Client: The target is a DUF1652 domain-containing protein from Pseudomonas.
Target sequence: MAKMPLKVAVLHIRQYFQPLVVNITPLTSRTMDVTLLDPKTGESVTLQAIPCRRMISPAELFQLINLIESQAEARMPSVFSSHFVNKLHQL
Starting nanobody, numbered straight along the chain: QVQLVESGGGLVQPGGSLRLSCAASGFTFSQYPTNWYRQVPGQGLEWVTSILSSTDTEYADSVKGRFTVSRDNPKSTVSLQMNSLKPEDTGVYYCMALVNPPGLQFHWGQGTQVTVSS

Consultant: Every structure and every outcome here is computed; the changes in binding are predictions, and none has been measured.

Client: The first round tries D56W, in CDR2 of the nanobody. An acidic side chain gives way to a large aromatic one. How does it fare against the starting design?

Consultant: It comes out level in the prediction, so the starting design remains the best design so far. The nanobody's Asp56 packs against the target's Leu11 and forms a salt bridge with the target's Arg14. Trp56 keeps the Leu11 contact but has no charge to pair with Arg14. Perhaps the larger hydrophobic surface makes up for the lost salt bridge.

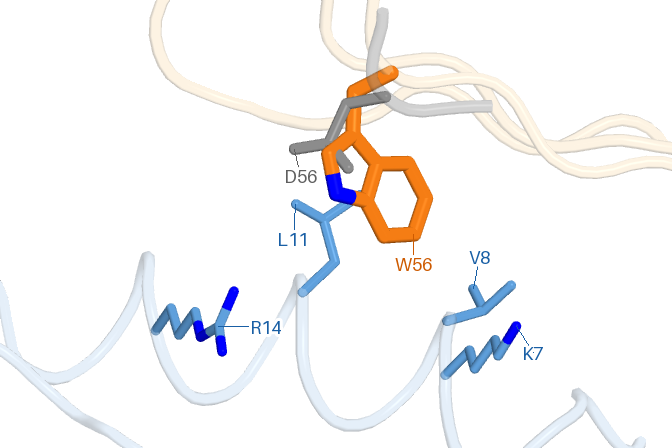
Close-up of D56W, with the old side chain in gray, the new one in orange and the target's Lys7, Val8, Leu11 and Arg14 in blue. Dashes in these pictures mark polar contacts in a single prediction; the discussion ignores those that don't recur across predictions.

Client: The next mutation is P102N, in CDR3. What does swapping a rigid, nonpolar residue for a polar one do?

Consultant: Very little: the prediction puts it level with the best design so far, which stays unchanged. Pro102 only grazes the target's Gln90, and Asn102 only grazes its neighbor Leu91. With so slight a contact before and after, this position probably has little influence on predicted binding.

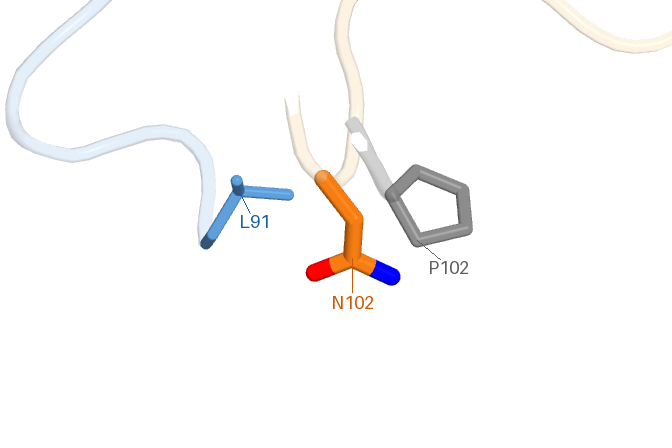
Close-up of P102N beside the target's Leu91.

Client: Then N35Y, in CDR1. Tyrosine can still hydrogen-bond, but it is much bigger than asparagine. Does the trade work?

Consultant: It comes out behind in the prediction, and Asn35 stays. In the best design so far, Asn35 makes a hydrogen bond to the target's His12. The model doesn't place the Tyr35 version with confidence, so its contacts can't be compared. The added bulk may simply be hard to accommodate where a small polar side chain sat.

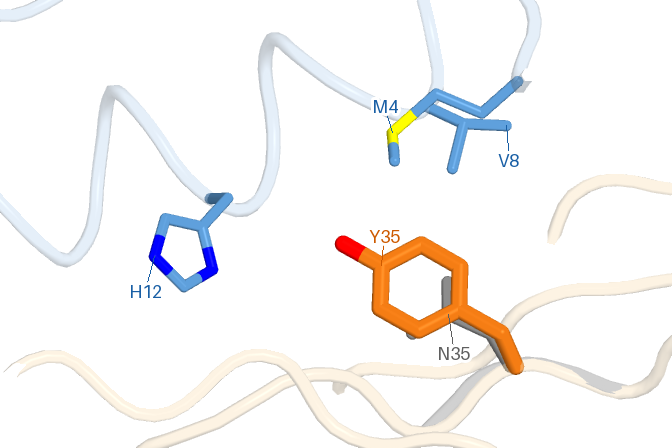
Close-up of N35Y, with the target's Met4, Val8 and His12.

Client: Round four is E58Q, back in CDR2. The shape is nearly the same, but the negative charge goes. Does the charge matter?

Consultant: Not visibly here. The mutation comes out level in the prediction, and the design carried forward still has Glu58. Both side chains pack on the target's Lys7 and Val8. Since glutamine is about the same size, it can plausibly fill the same space, and no salt bridge is modeled for Glu58 at this stage.

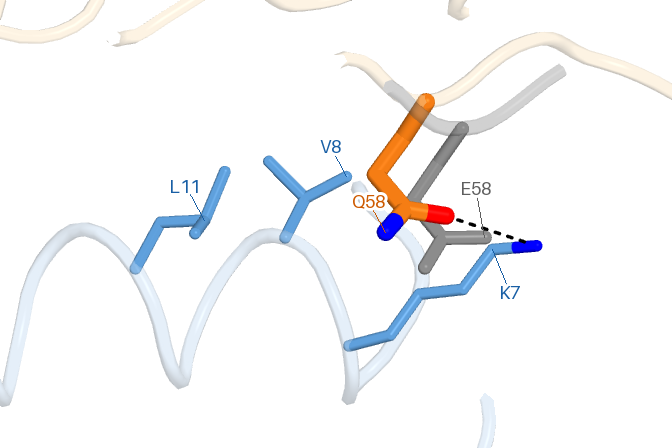
Close-up of E58Q, with the target's Lys7, Val8 and Leu11.

Client: L104P is next, in CDR3. Both residues are nonpolar, though proline is smaller and more rigid. Is there a difference?

Consultant: None that the prediction resolves; it comes out level, and Leu104 is kept. Leu104 packs on the target's Tyr16 and Phe62, while Pro104 holds on to Phe62 alone. The remaining nonpolar contact may be enough to keep the two designs even.

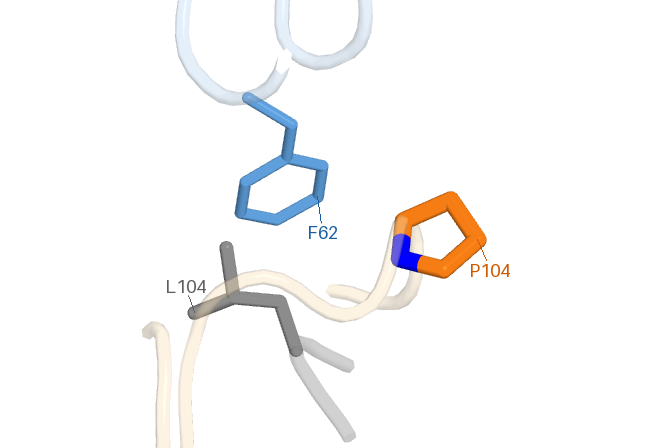
Close-up of L104P beside the target's Phe62.

Client: Now Y32V, in CDR1. A large aromatic side chain with a hydroxyl becomes a small aliphatic one. What happens?

Consultant: This one comes out ahead in the prediction and becomes the best design so far, so Val32 is carried forward. The contacts don't explain why. Tyr32 packs on the target's Gln15, whereas Val32 has no steady contact with the target at all. The most one can infer is that the tyrosine's contact with Gln15 wasn't worth much.

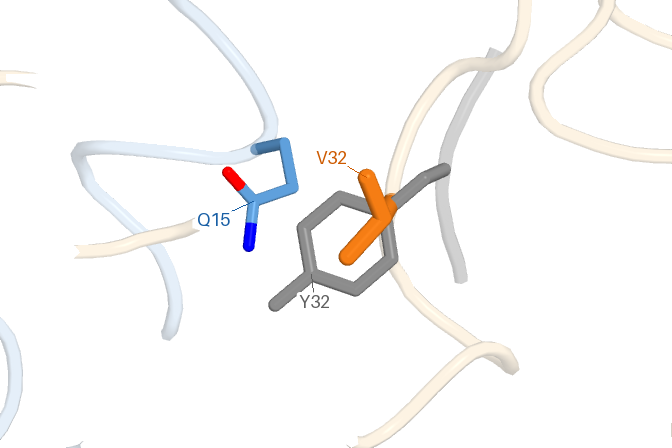
Close-up of Y32V beside the target's Gln15.

Client: With Val32 in place, the neighboring residue changes: P33Q, still in CDR1. Can a longer, polar side chain do better than proline?

Consultant: It falls behind in the prediction, so Pro33 stays. Pro33 packs on the target's Leu11, His12 and Gln15. Gln33 keeps the first two, loses Gln15, and gains a hydrogen bond from its side chain to the backbone of His12. That new bond apparently doesn't repay the change, perhaps because a polar side chain is a poorer partner for a nonpolar residue such as Leu11.

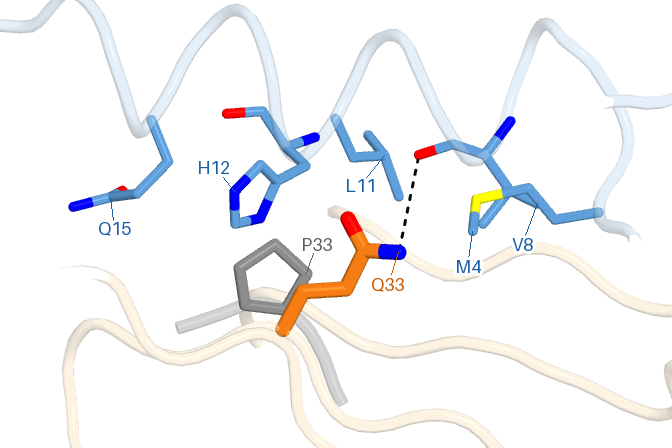
Close-up of P33Q, with the target's Met4, Val8, Leu11, His12 and Gln15.

Client: Round eight moves to CDR3 with L98P. Does that loop position need leucine?

Consultant: Not on this evidence, as the mutation comes out level in the prediction. The best design so far keeps Leu98. Either residue packs on the target's His12. Elsewhere, the nanobody's Trp47 gains a contact with the target's Lys7 while its Pro33 loses Leu11. These small shifts may roughly cancel.

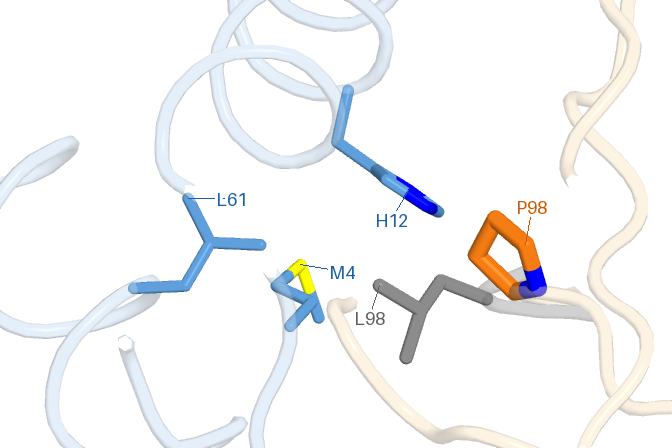
Close-up of L98P, with the target's Met4, His12 and Leu61.

Client: The next mutation is L52F, in CDR2. It stays hydrophobic but adds an aromatic ring. What does the ring do?

Consultant: It comes out ahead in the prediction, and Phe52 joins Val32 in the best design so far. Leu52 barely reaches the target's Leu11, but Phe52 packs on both Leu11 and His12. There is some reshuffling nearby: the nanobody's Glu58 gains Leu11, while Pro33 and Asp56 lose their contacts with it and Ser50 loses Val8. The likely gain is the larger aromatic surface, which turns a marginal contact into a real one.

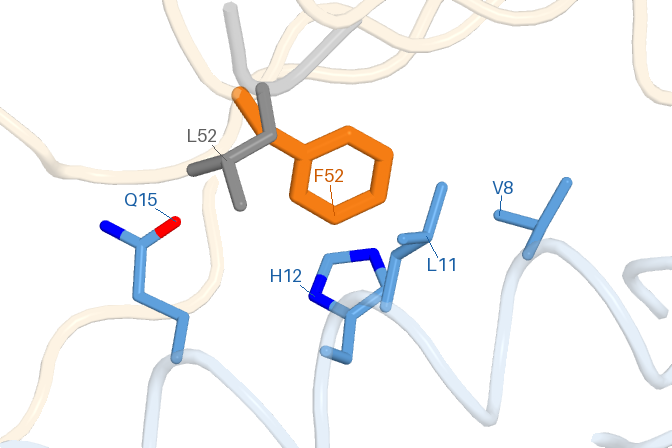
Close-up of L52F, with the target's Val8, Leu11, His12 and Gln15.

Client: P102A returns to the CDR3 position where asparagine was tried. Does trimming the proline to alanine change anything?

Consultant: No, the two are level in the prediction, and Pro102 is retained. Neither Pro102 nor Ala102 has a steady contact with the target in these models. Together with the asparagine result, this suggests a position that tolerates quite different side chains.

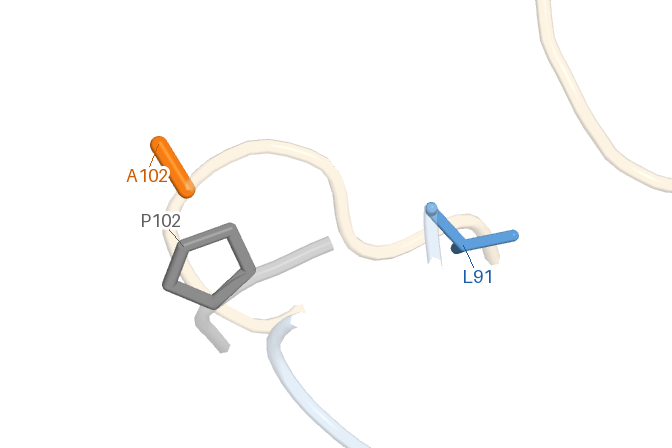
Close-up of P102A beside the target's Leu91.

Client: And L98A, which cuts another CDR3 side chain down to almost nothing?

Consultant: Again the prediction can't separate it from the best design so far, which keeps Leu98. Leu98 now only brushes the target's His12 and Leu61, and Ala98 only brushes His12. The nanobody's Leu104 also loses its packing on the target's Phe62. Leu98 contributes so little contact in this model that shortening it may cost little.

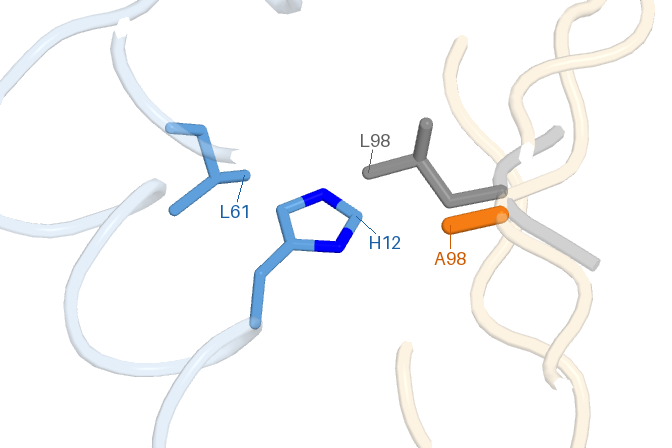
Close-up of L98A, with the target's His12 and Leu61.

Client: D56K reverses the charge at the CDR2 position where tryptophan was tried. Is a positive side chain acceptable there?

Consultant: It comes out behind in the prediction, and Asp56 stays. Asp56 and Lys56 both touch the target's Leu11 only marginally, so the local contacts say little. Farther off, the nanobody's Tyr37 loses its packing on the target's Lys3 and its hydrogen bond to that residue's backbone. One plausible reason is charge: the target has basic residues in this region, including Arg14, and a lysine would tend to repel them. The uncharged Trp56 drew level in its own round, which fits that reading.

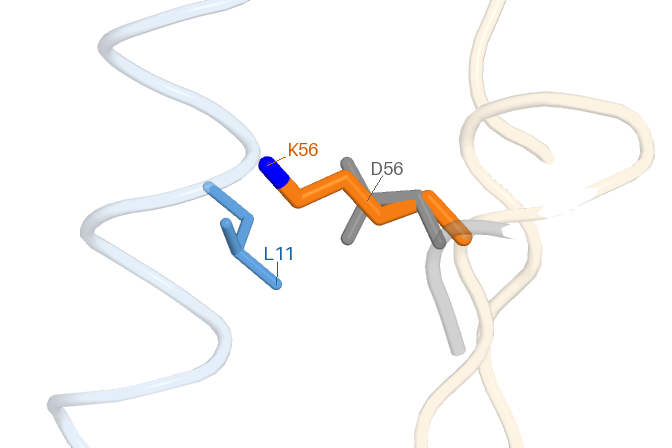
Close-up of D56K beside the target's Leu11.

Client: L98P comes up a second time, now with Phe52 and Val32 both present. Does the new background change the answer?

Consultant: The answer is the same: level in the prediction, with Leu98 kept. This time Leu98 merely brushes the target's His12 and Leu61, while Pro98 packs on His12. A firmer contact with one residue in place of two faint ones seems to make no net difference.

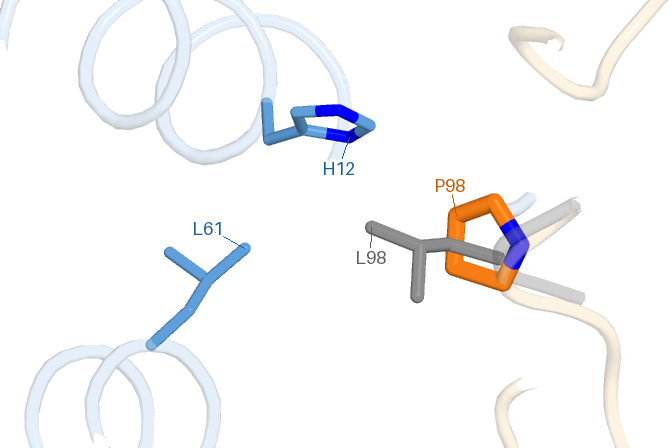
Close-up of L98P in the Phe52 background, with the target's His12 and Leu61.

Client: Round fourteen is F52V, which replaces the CDR2 phenylalanine with a small aliphatic residue. How does valine compare?

Consultant: Valine comes out behind in the prediction, so Phe52 remains. Phe52 packs on the target's Leu11 and His12, but Val52 reaches only Leu11. The nanobody's Ser50 regains packing on the target's Val8, without rescuing the design. As with leucine, the smaller side chain gives up contact with His12, which supports the idea that aromatic size is useful here.

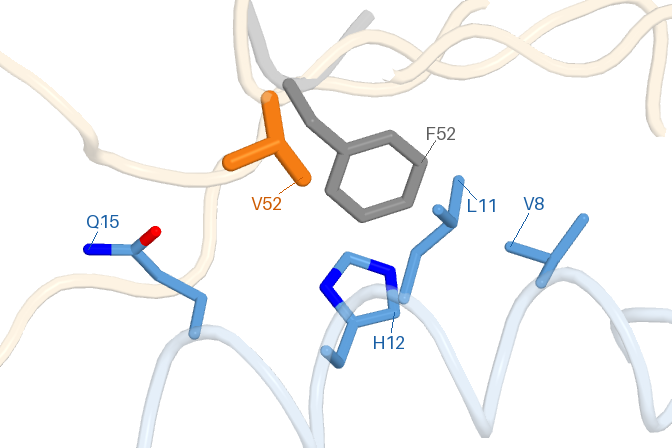
Close-up of F52V, with the target's Val8, Leu11, His12 and Gln15.

Client: Now N100W, in CDR3. A small polar residue becomes the largest aromatic one. Does the interface have room for it?

Consultant: It appears to, since the mutation comes out ahead in the prediction. Trp100 enters the best design so far alongside Val32 and Phe52. Asn100 packs only on the target's Tyr16, whereas Trp100 packs on Gln15, Tyr16 and Lys87. The nanobody's Leu98 also picks up packing on the target's Leu61. The broad aromatic side chain probably helps by covering more of the target's surface.

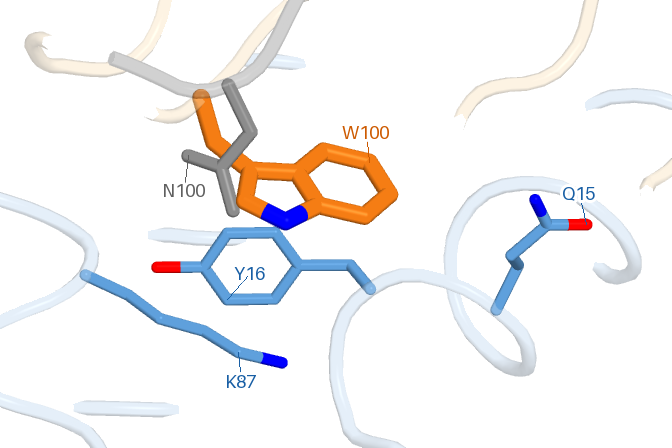
Close-up of N100W, with the target's Gln15, Tyr16 and Lys87.

Client: W100Y then keeps an aromatic ring at that position but makes it smaller and adds a hydroxyl. Is tyrosine as good?

Consultant: It comes out behind in the prediction, and Trp100 is kept. Tyr100 still packs on the target's Gln15 and Tyr16 and gains a hydrogen bond to His12, but it loses Lys87. Around it, the nanobody's Phe52 gains Val8, and Leu98 exchanges Leu61 for Phe62. The new hydrogen bond doesn't seem to make up for the smaller aromatic surface.

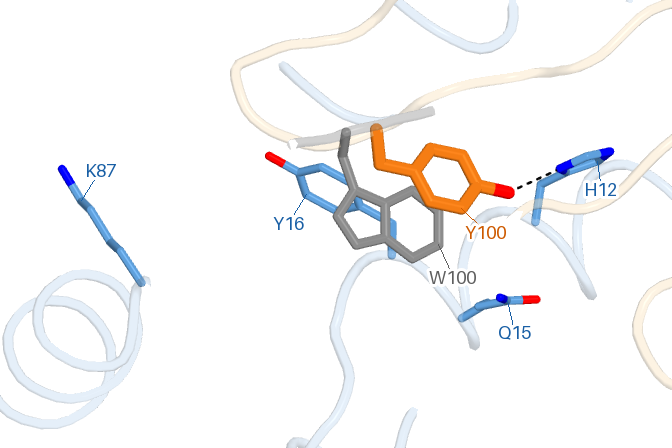
Close-up of W100Y, with the target's His12, Gln15, Tyr16 and Lys87.

Client: The last mutation is L98I, in CDR3. Leucine and isoleucine are the same size and equally greasy. Can the prediction tell them apart?

Consultant: It can: isoleucine comes out behind, and Leu98 stays. Leu98 packs on the target's Leu61, while Ile98 packs on His12 instead. The nanobody's Phe52 gains Val8, but its Leu104 loses Tyr16 and Ile65. Size and polarity can't account for the result, so the different branching may be what disturbs the neighboring contacts.

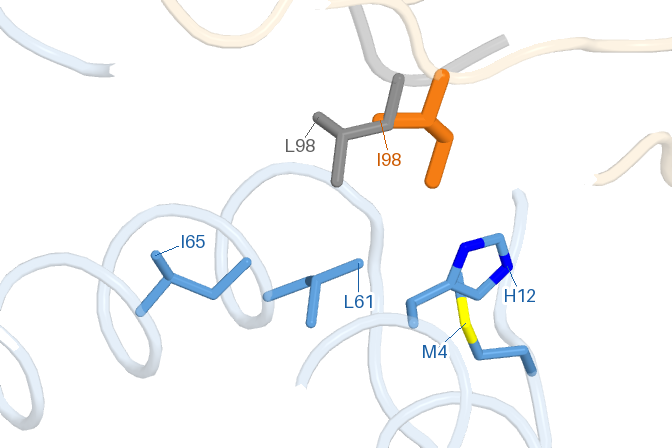
Close-up of L98I, with the target's Met4, His12, Leu61 and Ile65.

Client: So which design finishes as the overall best, and how far has it come?

Consultant: It is the starting nanobody with Y32V + L52F + N100W, and it comes out far ahead of the start in the prediction. Its modeled interface carries only moderate confidence.
Final nanobody: QVQLVESGGGLVQPGGSLRLSCAASGFTFSQVPTNWYRQVPGQGLEWVTSIFSSTDTEYADSVKGRFTVSRDNPKSTVSLQMNSLKPEDTGVYYCMALVWPPGLQFHWGQGTQVTVSS

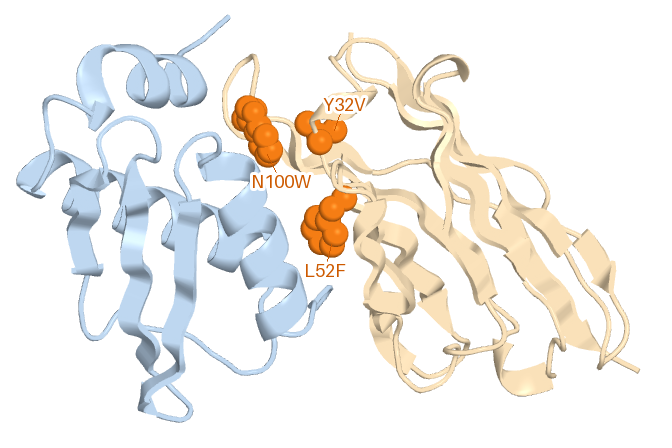
The whole final complex, with the target in pale blue, the nanobody in pale orange, and the side chains that differ from the start as orange spheres.

Client: What does this target want from a binder?

Consultant: The predictions favor broad aromatic side chains at two nanobody positions. At 52, phenylalanine does better than leucine or valine, packing on the target's Leu11 and His12. At 100, tryptophan does better than asparagine or tyrosine, covering Gln15, Tyr16 and Lys87.

In CDR1, they favor keeping compact Pro33 against the target's His12 and Gln15, and small, polar Asn35, which hydrogen-bonds to His12. Glutamine at 33 and tyrosine at 35 both fall behind. Valine is preferred to tyrosine at 32, for reasons the contacts don't show.

At 56, a positive charge is best avoided, while aspartate and tryptophan are about even. Position 58 accepts glutamate or glutamine in the starting design; the final model pairs Glu58 with the target's Lys7, but glutamine isn't retried there. Position 102 is tolerant, and Leu104 could become proline in the starting design at no clear cost. Position 98 tolerates proline and alanine before Trp100 arrives, yet isoleucine falls behind afterward, so leucine is the safer choice beside that tryptophan.

The framework residues Tyr37, Leu45, Trp47 and Trp108 cover the target's first few residues, from Ala2 to Pro5, with Trp47 also reaching Val8. None of them is mutated here, so their importance is inferred from contacts alone. Overall, the predictions favor wide aromatic cover over the target's Leu11 to Tyr16 stretch, and an added hydrogen bond is a poor substitute when it costs nonpolar or aromatic packing.